Designing a minibinder against an Htaa protein

A tryptophan near the start of the target's chain lies among leucines and arginines, forming a patch that is part greasy and part positively charged. The target is an Htaa protein from Zhihengliuella, possibly a single domain of it, and the binder has 64 residues in three helices. All structures and effects described here come from computer prediction, and no binding was measured.

Target sequence: MRWETLFADLEAQLNGEAARGRTAEIQEMVSYERSQVPMAGRLVAWVGQEVDLVTLGGQRFSGVLRTSGSGWVALRSGALEYIVFTGAIRSIEGRGQRVGSTDRARISLRLALRAIARDRSAVTIFATDGEVAVTGTIDYVGTDFLQVAVHAPGELPERGAITARQVLPLAAVAVIQRRS

Starting binder: NNLEDMIEDVEELGRAYIDQKIKSDGLSEAEARKVAKEYFEGYLRKSDEPYLREALQVFIDSLN

The two are predicted to dock like this:
């Protein structure tokens, strides 16, 4: 059994339990406690729903909200998955009107990024200004940066295809796109 | 992308699992730890990756 299998199973279980917990919390959190819920807790209420979001750089992304983590959300649109850094969201609109909080015990951004790195997914990284910063494979996830082996999205991250290795501060990243 | 990162990540997943069992399933801390121990022991028995196996063992041992 491999890391990817463990991570996928845990992510699926946490998402299913979050949906069940969201229903119960919505019933308990009618008035007062909605004002105390951080944005990440509100986003959990939309797991499984279609959302539209705009980044600080003005880029628009739409898809089904698959996961809400600590500092990030995952959207799925057809064959593409977007990891969106919540600090880079200018606005987000969801279907449905559920409000819930399972803001406890969410998967961290660094763990999510290491999961992408471990499965060797080719990524397109969008900067906070809306431009593509790099296309390649994540080699290392530091505490506040990524190291990326730069290559074309259709190429394997092998010595001959890698044209550079870049360090990107996490503060400069808005969205990581990958094909799922 | 080494053993220490794997230990950190498995520990984070394990804590998220326990916390969800307490908050969503209404388990006590003791019951949630017991359920988590059995769950992750299942993965340890099936795992063949050395770093993952060691990280699973570290987390499981922390539940004693």

The binder's first helix lies across target W3, L14, L111 and R114, while its second meets the target's opening helix. Every swap is in the binder, and each variant is built on and compared with the template, meaning the best design so far.

What happens when D9T and D19T replace two aspartates in the first helix?

Prediction: A large loss, with no reliable placement of the binder. In the template, binder D9 forms salt bridges with target R114 and R118, and binder D19 hydrogen-bonds to the backbone of target A105. Threonine has no charge to offer the arginines, a plausible cause, though either swap could be responsible.

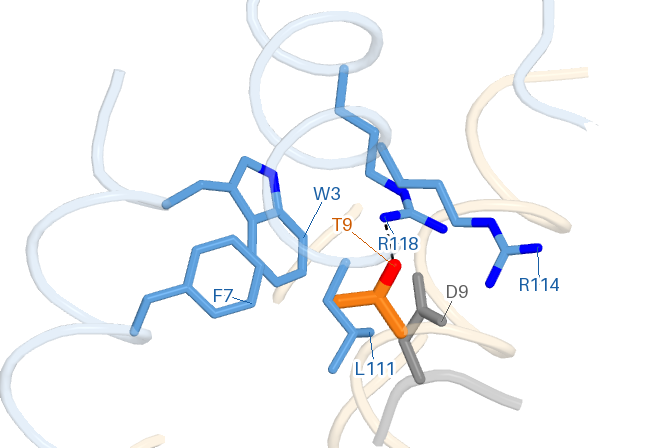
D9T beside target W3, L111, R114 and R118, with the old side chain gray, the new one orange and target residues blue. Throughout, dashed lines are the polar contacts of just the one model drawn; the text follows the consensus of the predictions, so the two can differ.

How does the binder fare with A16R and F40M?

Prediction: Binding is much weaker. Binder A16 touches only target L14, whereas arginine also reaches A105 and R106 and hydrogen-bonds to the latter's backbone. In the second helix, M40 gives up the phenylalanine's packing on target L10 and only grazes L6. That lost packing, or a positive charge beside target R106, may outweigh the added contacts.

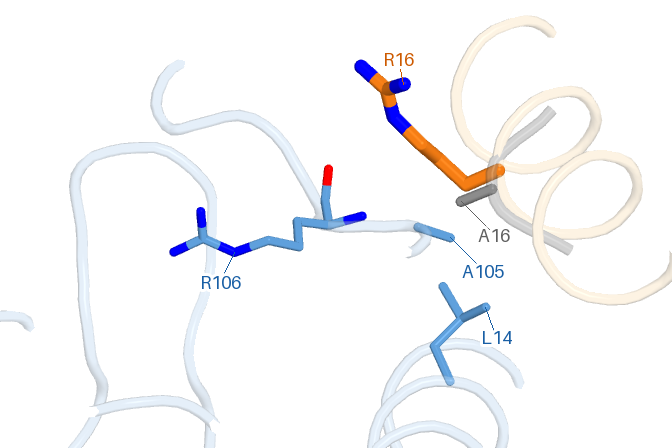
A16R with target L14, A105 and R106.

What follows from the neighboring swaps E12Q and L13F?

Prediction: The variant binds far worse, and its position on the target is uncertain. Binder E12 normally hydrogen-bonds to the side chain and backbone of target S108, while binder L13 nestles among target W3, F7, I107 and L111. Glutamine removes a charge that may strengthen those bonds, and phenylalanine may crowd the hydrophobic pocket.

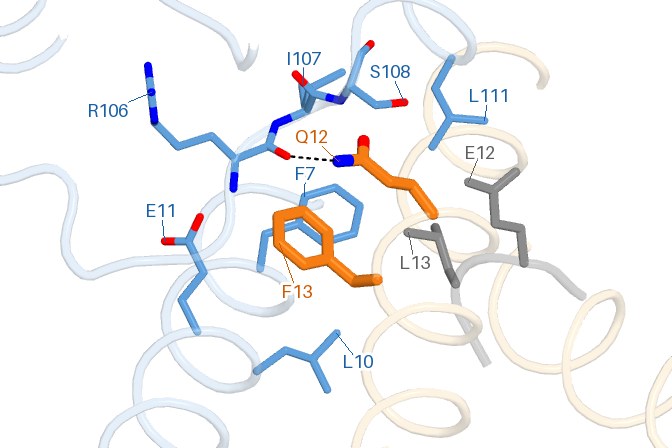
E12Q and L13F near target F7, I107, S108 and L111.

What about two smaller side chains, L13A and Y39N?

Prediction: Again a large loss, without a dependable pose. Alanine would leave much of the leucine's pocket empty. Binder Y39, in the second helix, hydrogen-bonds to target D9 and Q13 and leans on L10, and asparagine is probably too short to do the same.

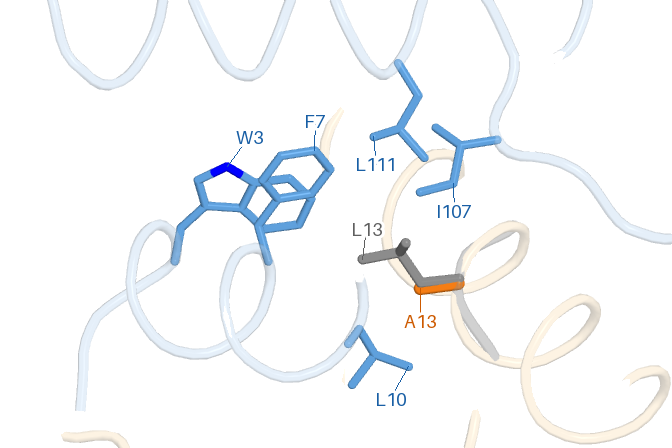
L13A, overlaid on the template's pose, with target W3, F7, L10, I107 and L111.

Where do K21N and Y43F leave the design?

Prediction: Binding weakens. Binder K21, in the first helix, has a salt bridge to target E17, but asparagine finds no lasting partner. In the second helix, F43 still covers target M1, L6 and D9 and adds L10, yet lacks the hydroxyl that bonds to D9. Binder Y39 also loses its bond to target Q13, so polar links appear to matter along this edge.

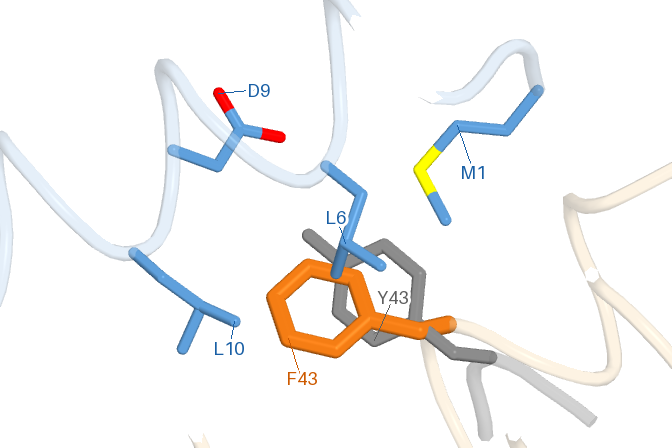
Y43F against target M1, L6, D9 and L10.

What is the effect of shortening two leucines with L13V and L56V?

Prediction: This variant binds worse. Binder V13 touches target L10 and L111 but loses the leucine's contacts with W3, F7 and I107. Position 56, in the third helix, only brushes target L6 either way. An underfilled pocket at 13 is the likelier explanation, although V56 could affect the binder's own packing.

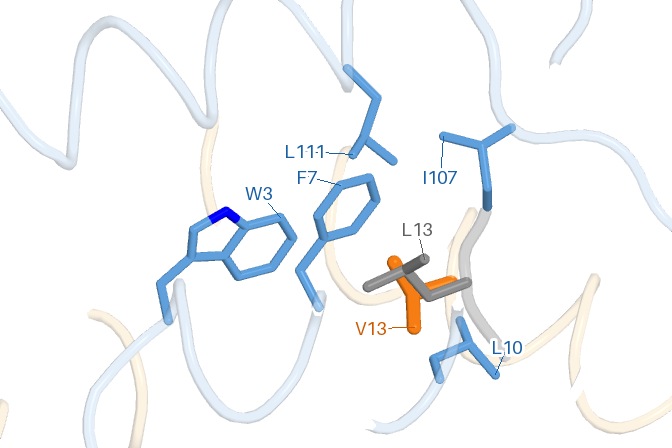
L13V among target W3, F7, L10, I107 and L111.

How do D9F and E49R play out?

Prediction: The loss is large, and no trustworthy complex emerges. Phenylalanine at binder position 9 cannot form the salt bridges to target R114 and R118. Binder E49, in a loop, pairs with target R2 and bonds to the backbone of W3. Arginine there might suit nearby target E4, but would face a like charge in R2.

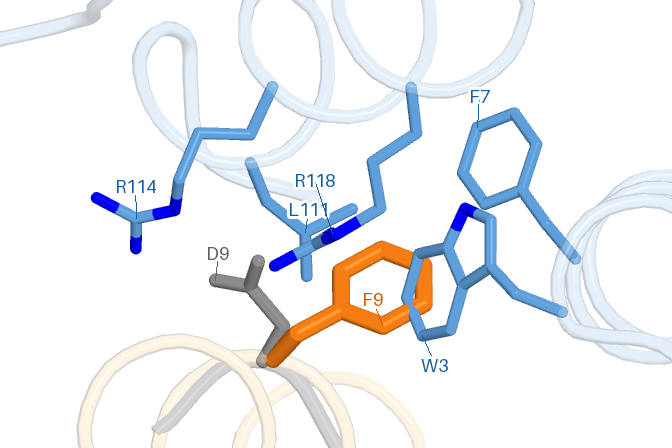
D9F, overlaid on the template's pose, with target W3, L111, R114 and R118.

What comes of A16L together with D19Y?

Prediction: A gain, and this variant becomes the template. Binder L16 keeps the alanine's contact with target L14 and extends to A105, R106 and I107. Binder Y19 lies along target D103, R104 and A105, moving its hydrogen bond from the backbone of A105 to that of D103. Binder K23 also gains a salt bridge to target D103. Fuller coverage of this target loop probably helps, though the credit cannot be divided between the swaps.

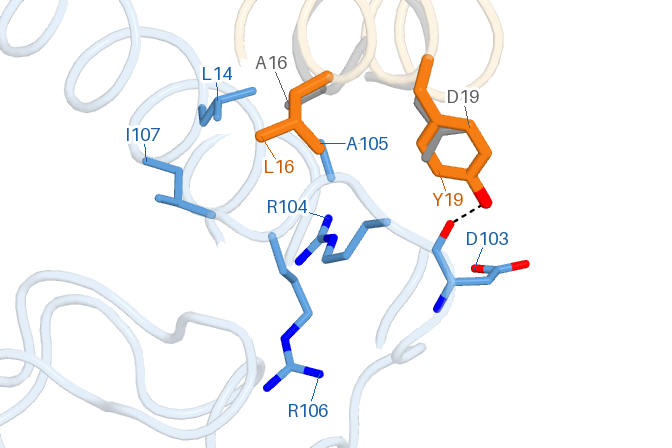
A16L and D19Y with target L14 and the loop from D103 to I107.

How does this template respond to E12T and F40L?

Prediction: Binding is far weaker, and the pose is unresolved. Threonine is shorter than binder E12 and uncharged, so it may fail to hold target S108. Binder F40 only skims target L6 in this template, which points toward position 12, although F40L could disturb the fold.

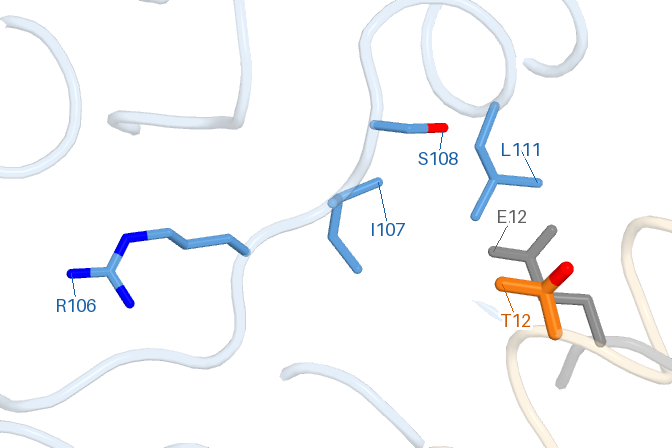
E12T near target R106, I107, S108 and L111.

What results from Y19D and Q20L?

Prediction: Binding is stronger, and both swaps carry forward into a new template. Binder D19 restores the original bond to the backbone of target A105. Binder Q20 touches target L14, E17 and A105, while its replacement packs against Q13, L14 and R104. Binder K23 now bonds to the backbone of target D103, and binder S24 to target R104. Leucine plausibly suits L14 and the nonpolar stems of the neighboring side chains, but its effect is not isolated.

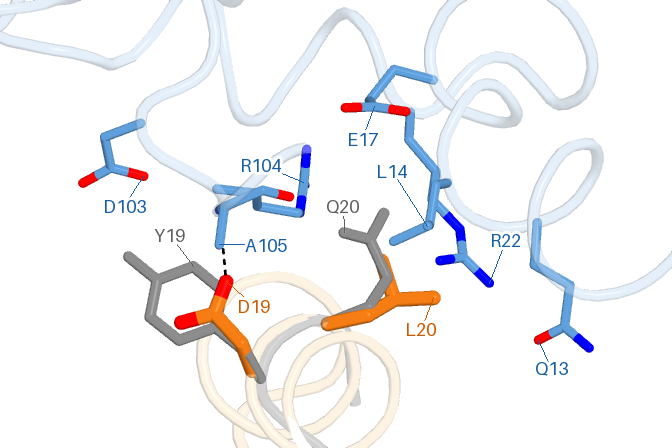
Y19D and Q20L with target Q13, L14, E17, R104 and A105.

What do N2D and S47A do?

Prediction: Binding is essentially unchanged, so the template stays. Binder position 2, at the start of the first helix, has no stable target contact with either side chain. In the loop, A47 loses the serine's hydrogen bond to the backbone of target M1, but binder D48 picks up a backbone bond to M1, which may compensate.

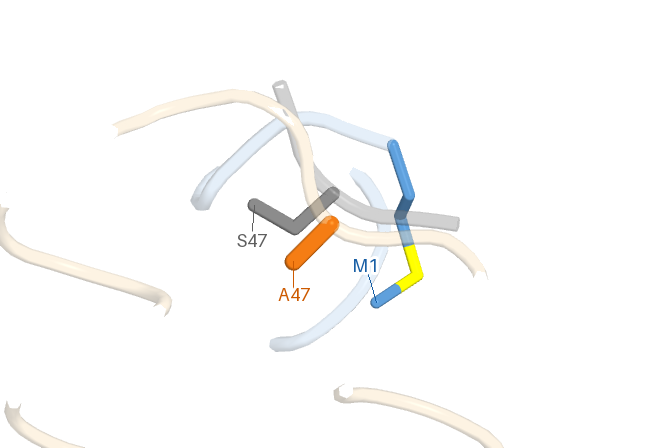
S47A next to target M1.

What if the first helix carries L16W and K23H?

Prediction: It binds much worse. Binder W16 keeps target L14 and A105 but trades R106 and I107 for L10 and Q13. Binder H23 still touches target R104 but loses the lysine's bond to D103, and binder L20 and S24 both let go of R104. The bulky ring, the shorter reach of histidine, or both may loosen the grip on the loop.

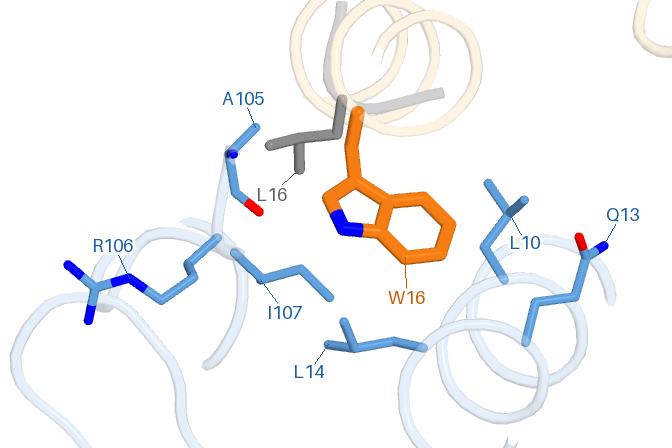
L16W with target L10, Q13, L14, A105, R106 and I107.

How do the aromatic swaps E8Y and L13F turn out?

Prediction: The result is a large loss, with no clear docking position. Binder E8 forms salt bridges with target R110 and R114, which tyrosine cannot replace. Binder L13 is by now surrounded by target W3, L6, F7, L10 and L111, where phenylalanine may again fit poorly.

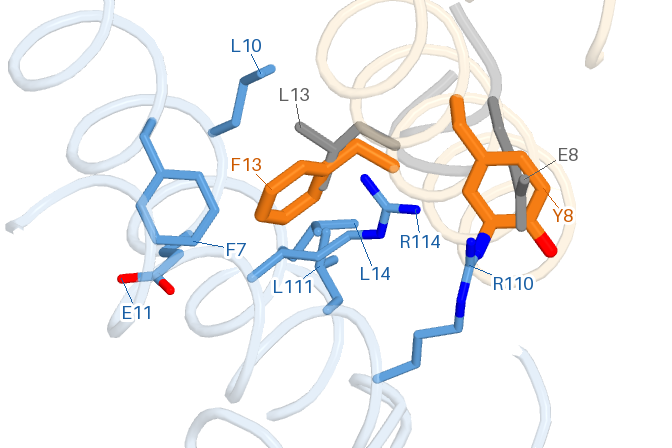
E8Y and L13F near target F7, L10, R110, L111 and R114.

What changes with E12S and D25Y?

Prediction: Binding drops sharply. Binder S12 loses both bonds to target S108 and hardly reaches L111. At the end of the first helix, D25 only grazes target R22, whereas Y25 packs against and hydrogen-bonds to target E17. These new contacts apparently cannot offset losing the glutamate, whose length and charge no replacement has combined.

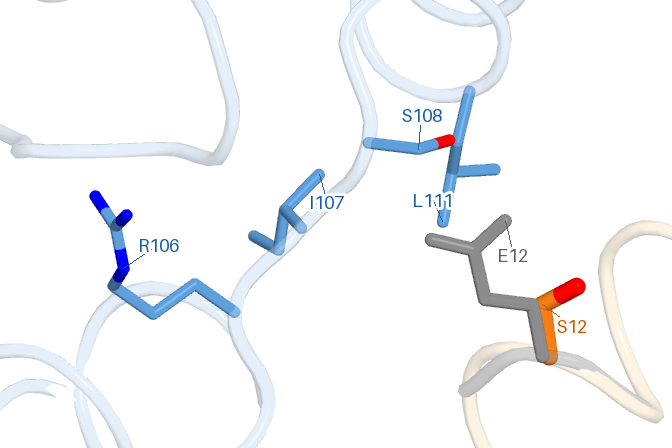
E12S with target R106, I107, S108 and L111.

What is the outcome of L16V with Y17D?

Prediction: The variant binds far worse. Binder V16 retains target L14 and A105 but falls short of R106 and I107. Binder D17 still touches target L10, putting a charge where an aromatic ring covered a greasy side chain. Binder Y39 also loses its bond to target D9. Poorer hydrophobic packing at either swapped position could explain the loss.

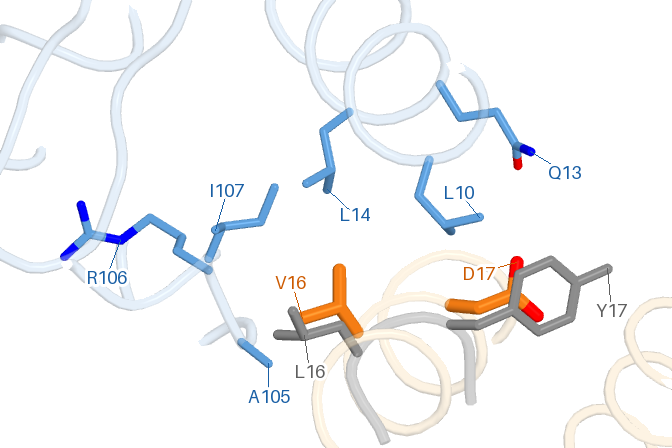
L16V and Y17D with target L10, Q13, L14, A105, R106 and I107.

The best design overall is the template produced by Y19D and Q20L. It differs from the start only by A16L and Q20L, has a confidently modelled interface, and is predicted to bind much better.

Final binder: NNLEDMIEDVEELGRLYIDLKIKSDGLSEAEARKVAKEYFEGYLRKSDEPYLREALQVFIDSLN

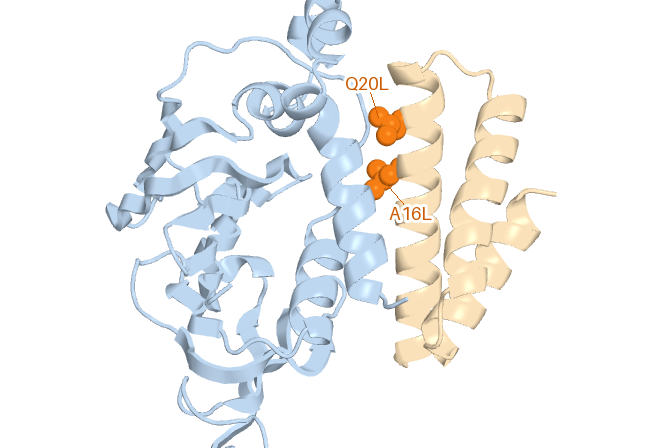
The final complex, with the target pale blue, the binder pale orange and side chains that differ from the start as orange spheres.

Because the swaps come in pairs, preferences at single positions remain inferences. The predictions favor a first helix with leucine at 13 for the pocket around target W3, F7 and L111, leucine at 16 to span target L14 and the loop at A105 to I107, and leucine at 20 against target L14 and R104. They also favor acidic binder residues: E8 and D9 facing target R110, R114 and R118, and E12 holding target S108. Around this core, they support keeping binder Y17 on target L10, K23 at the target loop, Y39 and Y43 bonded to target D9, and E49 beside target R2.

Binder positions 2 and 47 look tolerant, and both aspartate and tyrosine at 19 appear in improved variants. The predictions argue against removing the acids at 8, 9 and 12, shrinking or enlarging the leucines at 13 and 16, or putting a positive charge at 16.